# A nanobody against a Tessaracoccus HEPN domain protein

Target, a SAV-6107-like HEPN domain-containing protein from Tessaracoccus: MATTDPTPRPADRYVHAHRQAEQVALKVISASPRRFRGRHDVWELLGLVAPELGEWASFFGYLSTRVEVAAAGEHAIISAREADDLARDLERFCVDAARRVRRVGERGAS

Starting nanobody (VHH): DVQLQESGGGLVQAGGSLRLSCAASGSIRSFDFMGWWRQAPGKEREFVARIFDDGSTLLADSVKGRFTISIDSAENTLALQMNRLKPEDTAVYYCFAYRDGFYWGQGTQVTVSS

Modelled complex:
Amino acid sequence: MATTDPTPRPADRYVHAHRQAEQVALKVISASPRRFRGRHDVWELLGLVAPELGEWASFFGYLSTRVEVAAAGEHAIISAREADDLARDLERFCVDAARRVRRVGERGAS
Amino acid sequence: DVQLQESGGGLVQAGGSLRLSCAASGSIRSFDFMGWWRQAPGKEREFVARIFDDGSTLLADSVKGRFTISIDSAENTLALQMNRLKPEDTAVYYCFAYRDGFYWGQGTQVTVSS
């Protein structure tokens, strides 16, 4: 099991927040009855199944390249402020995603 | 209900400048953050810039150094100053704001001719 660094770098916090957002997106996609053929990235799929989350999908998708660079070792490109901001973005996204899943569950109760 | 209205779009030559504005129906300070997206014909939406309620900003790498995002609390508007415009900046620009979900405007067209 990977443990947190005693003094986690902003880049590590940033990458972790983005990965958590990916997991939330996958849960939203999995809850949807829609299916798509072919290869799609998670953010493209999120926007297709849940258009009301489309801004989040575009935003997290936009960040993917920056996340990859940080994860590959370019830690200095991510400031502490950026890491804090993304952690708050994740919280907001989780609230919005939970609202979407709740709404789908209500519709399916028919 | 929050309404956002963009203005300031138009036709401009490459190298020129343009200033977009976004007016909000309620207090602009009530949002966690506001910003701009753009979408060129046949392309996916692209993040441009956002500004948080504490004044900190994030700009896309493609516009960093050329665009500036700001809030005018007295005018209750969000602005995007676009300098050294390039043909690839041609798009419909959408204002957005976040408060327990996103609100967005109808968009304003920016066309940069070569």

The target site is helical. It combines a hydrophobic patch (W56, F59, Y62, L63) with acids (E55, E82, D85, D89, D96) and arginines (R81, R88, R92). Numbering runs sequentially along each chain, without an antibody scheme.

All structures and outcomes here are computed, with each verdict coming from a score of the predicted interface and none from an experiment. Each step mutates the parent, meaning the best design so far, and only a superior variant replaces it.

## CDR3 and CDR2 position 52

Q: What does G101E, in the binder's CDR3, do?

A: The variant is far inferior by the score. Glycine only grazes target D96, and with glutamate the binder cannot be placed reliably. Charge repulsion or lost backbone freedom may be responsible.

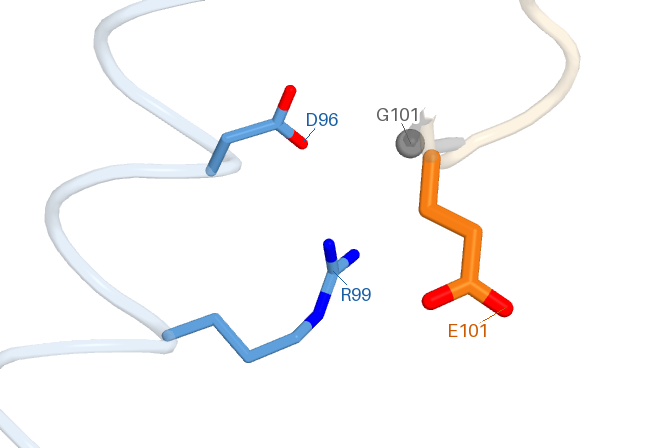
G101E overlaid on the parent's pose near target D96 and R99, with the old residue gray, the new orange and the target's residues blue. The close-ups each come from a single predicted structure, whose polar contacts are dashed; the text follows the consensus of the predictions, so the two can differ.

Q: How does Y98R, also in CDR3, fare?

A: By the model, it is far less likely to bind. Tyrosine rests against target W56, R92 and D96 and hydrogen-bonds to D96. Arginine yields no dependable pose, perhaps because it trades the ring for a positive charge beside target R92.

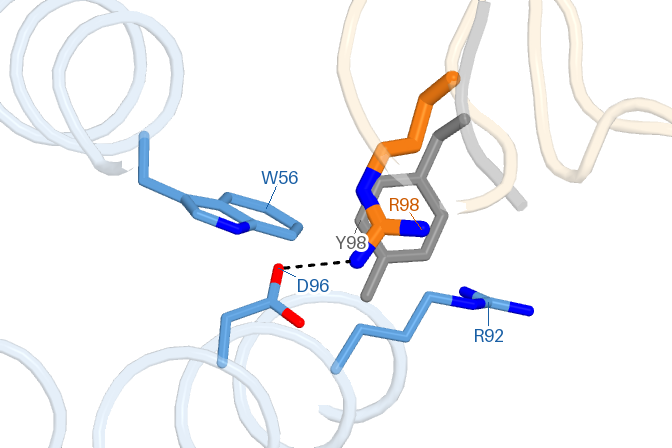
Y98R with target W56, R92 and D96.

Q: What follows from F52H in CDR2?

A: It is superior by the score and becomes the parent. Phenylalanine presses on target D85, whereas histidine only brushes it. A smaller, polar ring plausibly suits this acidic spot, though framework contacts also shift.

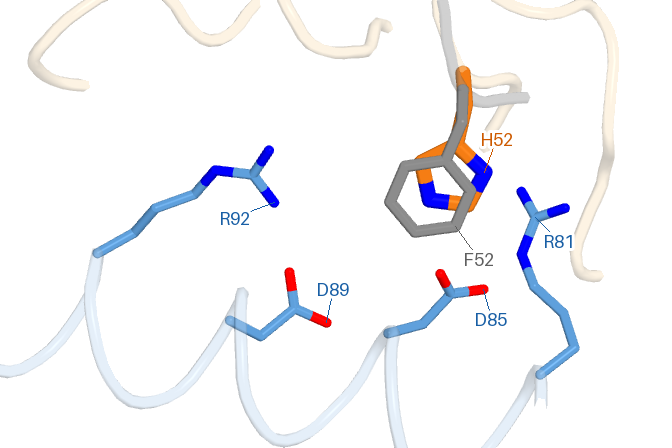
F52H with target R81, D85, D89 and R92.

Q: What about F96L, at the base of CDR3?

A: The score rates it inferior. Both side chains lie against target E55, so the local contacts do not explain the drop.

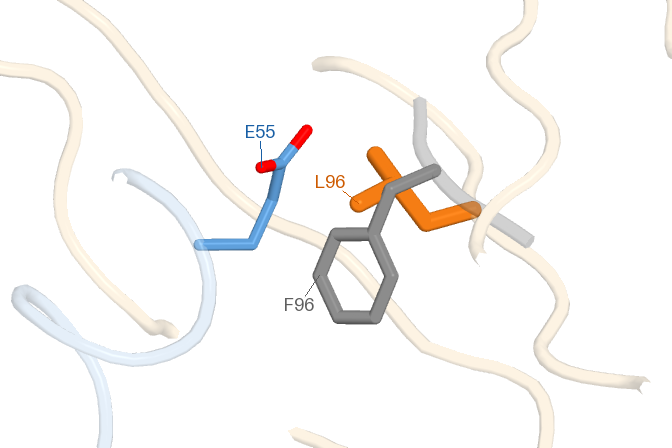
F96L beside target E55.

Q: Back in CDR2, what does H52S do?

A: Binding is less likely, by the model. Serine gives up even the light touch on target D85, suggesting that polarity alone is insufficient and some reach is needed.

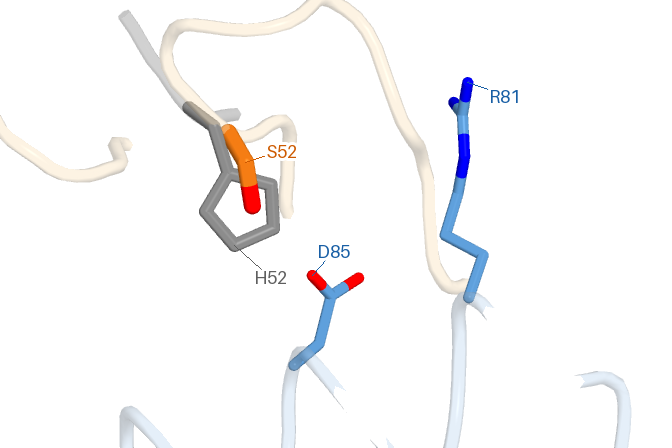
H52S with target R81 and D85.

## Aromatic and charged contacts across the loops

Q: How does F102Y in CDR3 compare with the parent?

A: It is far inferior by the score. Phenylalanine sits against target E55 and W56, while tyrosine leaves the binder without a credible placement. The added hydroxyl may lack room or be costly to bury.

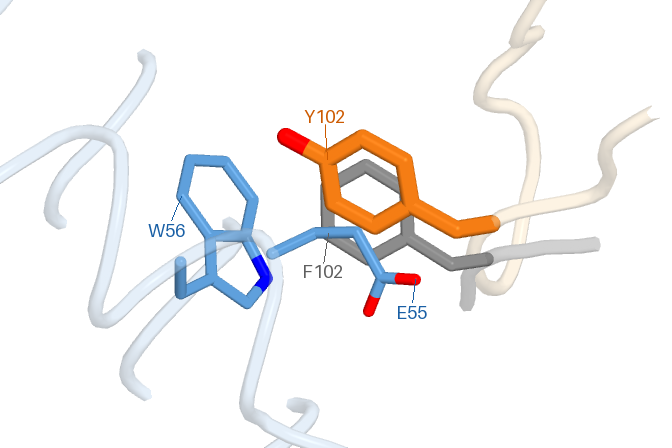
F102Y with target E55 and W56.

Q: What happens with D32N in CDR1?

A: The model makes it less likely to bind. Asparagine still leans on target R92 but cannot keep aspartate's salt bridge to it, so the charge appears to help in this parent.

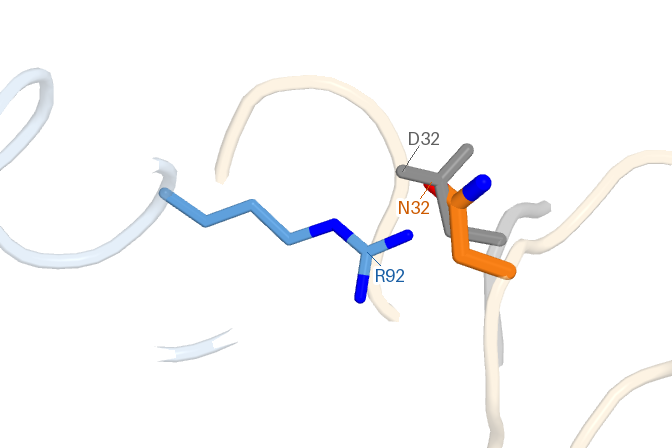
D32N beside target R92.

Q: And D32G, at the same position?

A: This one is far inferior by the score, and no reliable complex emerges. Glycine removes both the charge and the side chain that meets target R92, and it may loosen the loop.

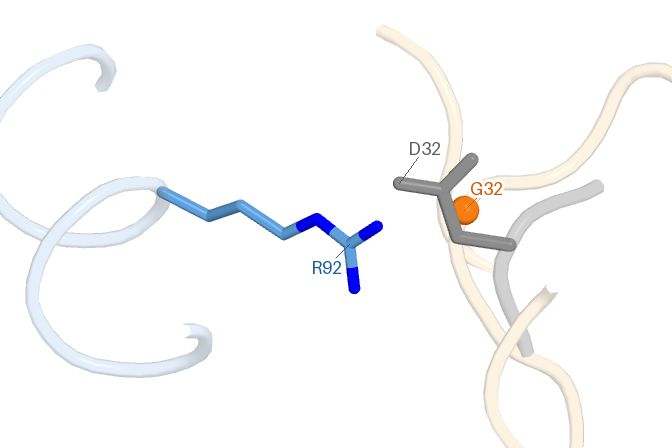
D32G beside target R92.

Q: What does R50I do in CDR2?

A: It leaves the design far less likely to bind, by the model. Arginine both lies against target F59 and forms a salt bridge with target D89. Isoleucine can supply no such bridge, which may be why the pose becomes uncertain.

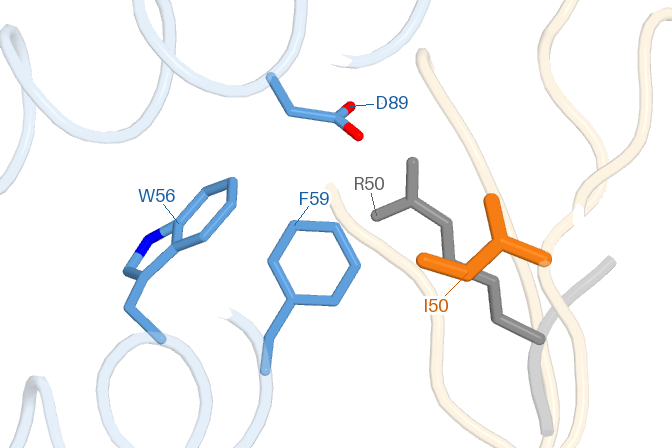
R50I with target W56, F59 and D89.

Q: How do F33T, S56M and F102H, one in each CDR, fare together?

A: The trio is far inferior by the score, with no trustworthy pose. In the parent, binder F33 meets target W56 and R92, binder S56 hydrogen-bonds to target R81, and binder F102 meets target E55 and W56. Losing hydrophobic rings around the target's tryptophan is a plausible cause, but no mutation can be singled out.

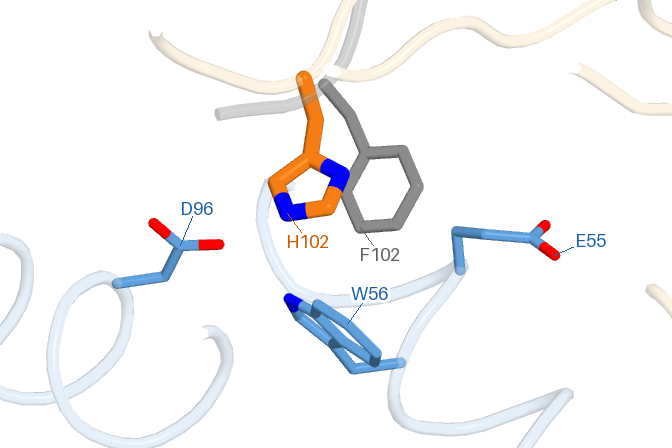
F102H overlaid on the parent's pose, with target E55, W56 and D96.

## CDR2 and CDR1 along the charged helix

Q: What comes of S56W in CDR2?

A: The design is more likely to bind, by the model, and the mutation is carried forward. Serine's hydrogen bond to target R81 gives way to tryptophan lying across target R81, E82 and D85. The broader contact probably outweighs the lost bond, since even charged side chains have carbon stems that a ring can cover.

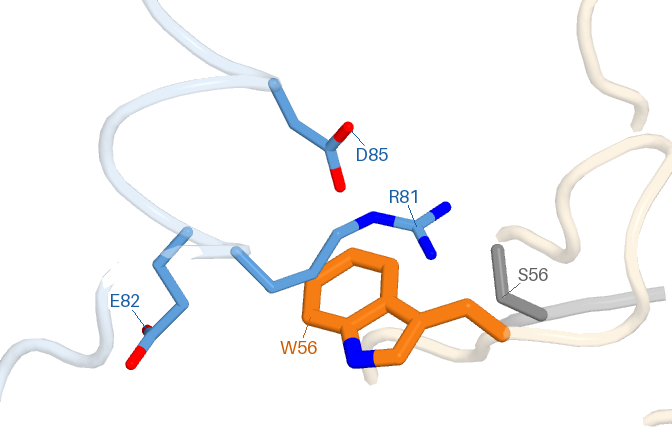
S56W with target R81, E82 and D85.

Q: What does D54E do in the same loop?

A: By the score it is far inferior. Aspartate pairs with target R81, whereas the longer glutamate pairs with target R88, and binder R45 loses touch with target G54 and S58. The switch of partner may pull the binder out of its seat.

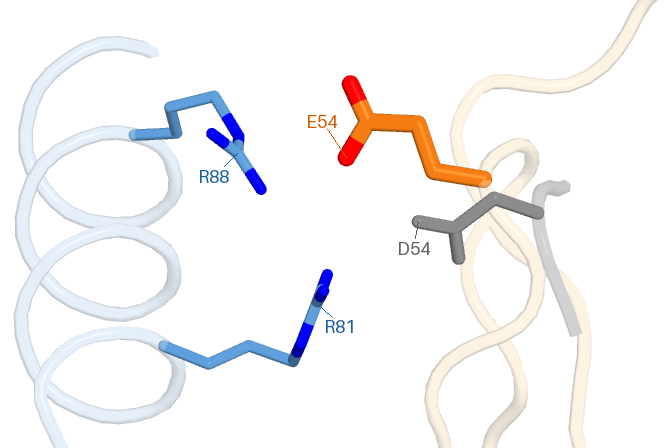
D54E with target R81 and R88.

Q: And D54S?

A: It is far less likely to bind, by the model. Serine touches target R81, makes a backbone hydrogen bond with it and hydrogen-bonds to target D85. In this parent, that apparently fails to repay the lost salt bridge, and binder R45 loses the same contacts as with glutamate.

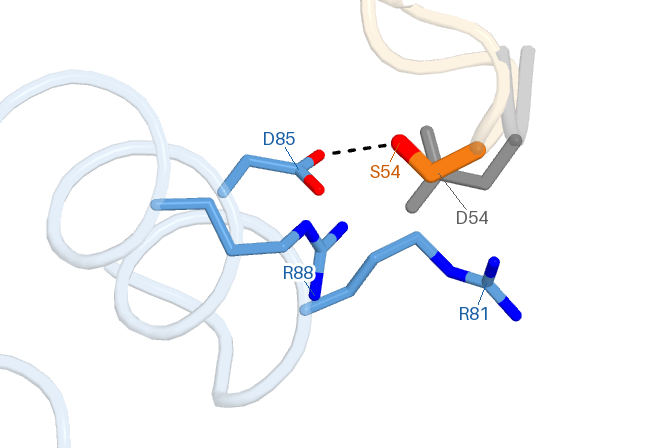
D54S with target R81, D85 and R88, the parent overlaid on the new pose.

Q: What happens when D32L in CDR1 joins D54S and T57I in CDR2?

A: The combination is superior by the score, and all three mutations enter the parent. Leucine gives up the salt bridge to target R92 but lies against both R88 and R92 of the target. Serine bonds as in the previous step, and neither residue at binder position 57 makes steady contact.

Elsewhere, binder H52 gains a hydrogen bond to target D89, and binder F33 exchanges target R92 for F59. Since D54S alone does badly, D32L, T57I or both seem to change its context, but their shares cannot be separated.

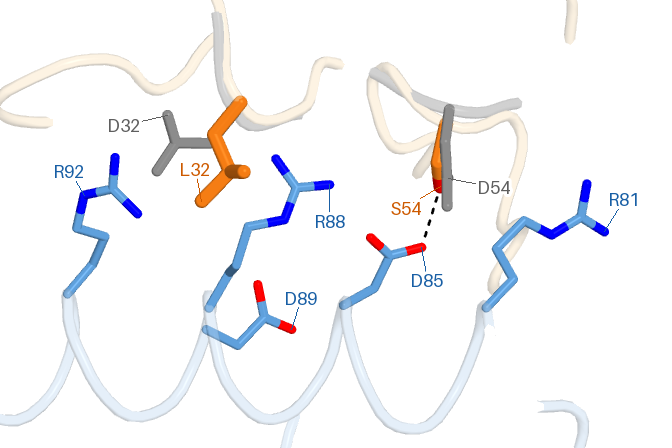
D54S and D32L with target R81, D85, R88, D89 and R92, the earlier parent overlaid on the new pose.

## Between the charged helix and the hydrophobic patch

Q: What results from F33L in CDR1 with S54D and L58G in CDR2?

A: Binding becomes far less likely, by the model, and no convincing pose remains. In the parent, binder F33 covers target W56 and F59, binder S54 bonds to target R81 and D85, and binder L58 covers target F59, Y62 and L63. Thinner hydrophobic packing may be the cause, though the step isolates no mutation.

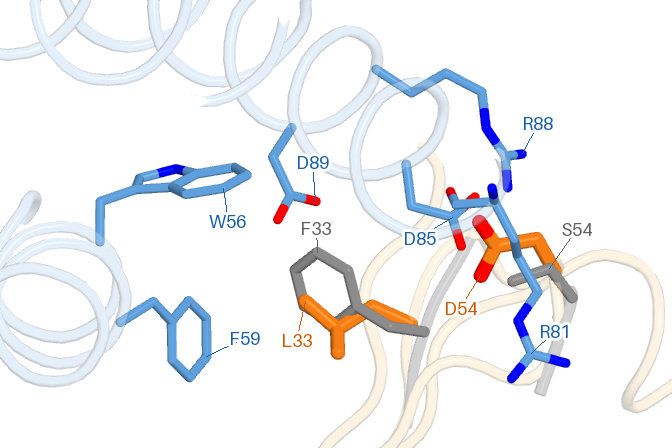
F33L and S54D overlaid on the parent's pose, with target W56, F59, R81, D85, R88 and D89.

Q: How does D53S in CDR2 fare?

A: The score finds it far inferior. Aspartate forms a salt bridge with target R88 despite sitting near target D85, while serine makes no lasting contact. Binder W56 also loses target L86. The bridge seems worth more than relief from the neighboring like charge.

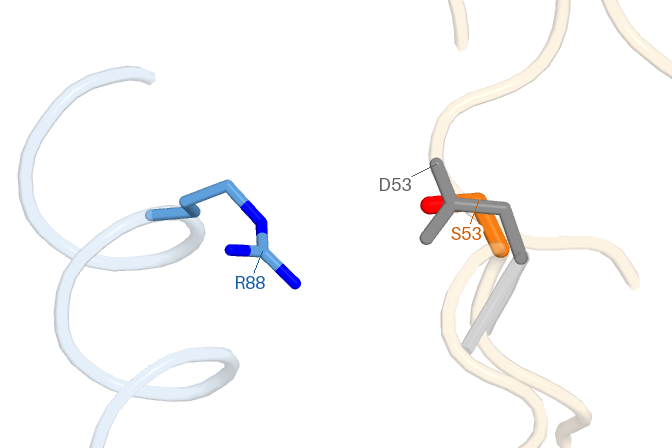
D53S beside target R88.

Q: What does H52Y do next door?

A: The model rates it far less likely to bind. Histidine now rests on target D85 and hydrogen-bonds to target D89, whereas tyrosine gives no settled pose. With phenylalanine and serine also trailing histidine, this position seems to favor a compact polar ring.

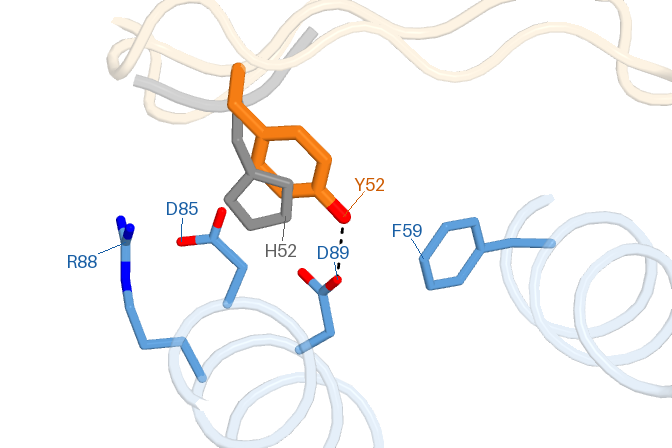
H52Y with target F59, D85, R88 and D89.

Q: What about R50K, at the start of CDR2?

A: It is inferior by the score. Lysine keeps both the contact with target F59 and the salt bridge to target D89, so the contacts leave the drop unexplained. Arginine's flat, broad head may simply fit better.

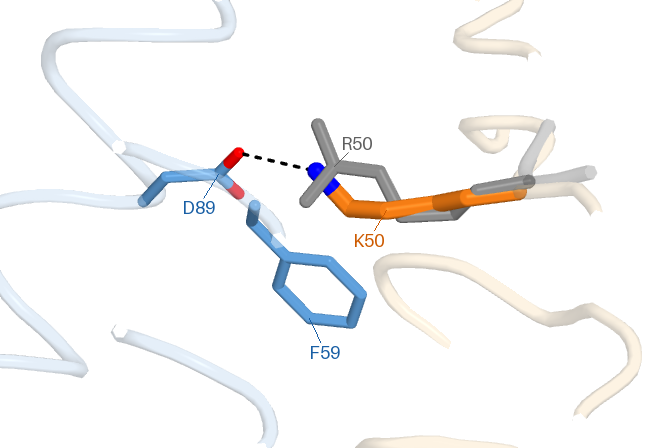
R50K with target F59 and D89.

Q: How does L58F, at the other end of CDR2, compare?

A: It is far inferior by the score. Phenylalanine touches target F59, Y62 and L63 as leucine does, but binder F33 and F47 lose target F59, and binder W56 loses target L86. The bulkier ring may wedge its neighbors away.

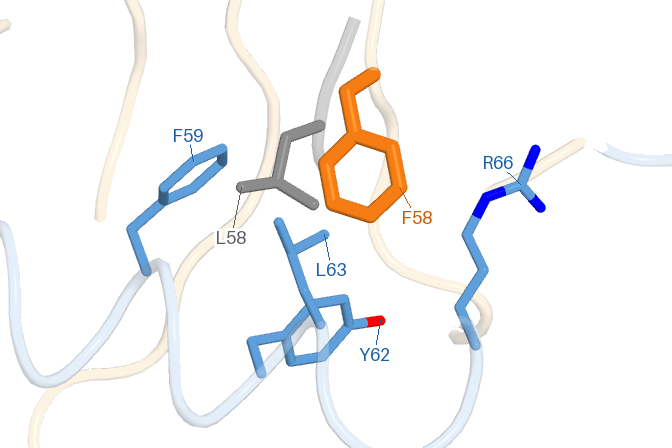
L58F with target F59, Y62, L63 and R66.

## The whole interface

The best design carries D32L, F52H, D54S, S56W and T57I. It is far superior to the start by the score, and its interface is predicted with confidence.

Its sequence: DVQLQESGGGLVQAGGSLRLSCAASGSIRSFLFMGWWRQAPGKEREFVARIHDSGWILLADSVKGRFTISIDSAENTLALQMNRLKPEDTAVYYCFAYRDGFYWGQGTQVTVSS

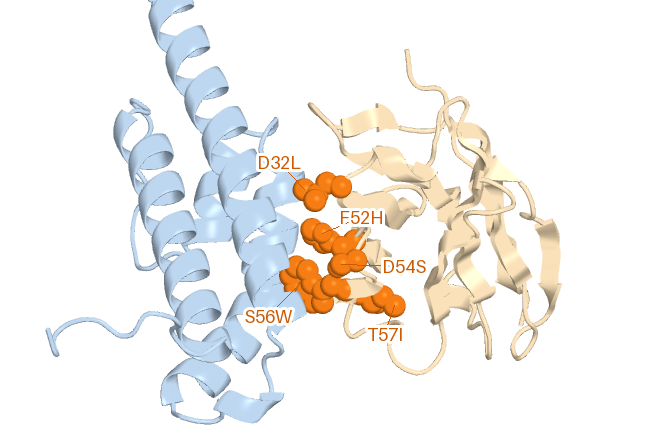
The final complex, with the target pale blue, the binder pale orange and side chains that differ from the start as orange spheres.

Over the target's hydrophobic patch, the predictions favor a closely fitted nonpolar face. Binder F33, Y98 and F102 surround target W56, while binder F47 and L58 cover target F59 and Y62. In the binder's framework, W37, R45 and W104 meet target E55, though no step tests them.

Along the charged helix, they favor binder R50 for target D89, binder D53 for target R88, a compact polar histidine at 52 and a broad tryptophan at 56. Binder L32 and S54 are supported only as a set with I57. Among single mutations, none of those tried improves on aspartate at 32 or 54.

The predictions disfavor glycine at binder position 32, glutamate at 54 or 101, tyrosine at 52 or 102, phenylalanine at 58, leucine at 96 and arginine at 98, along with loss of the charge at 50 or 53. Even conservative swaps can cost predicted binding here, so a side chain needs to match this target in shape and reach as well as in chemistry.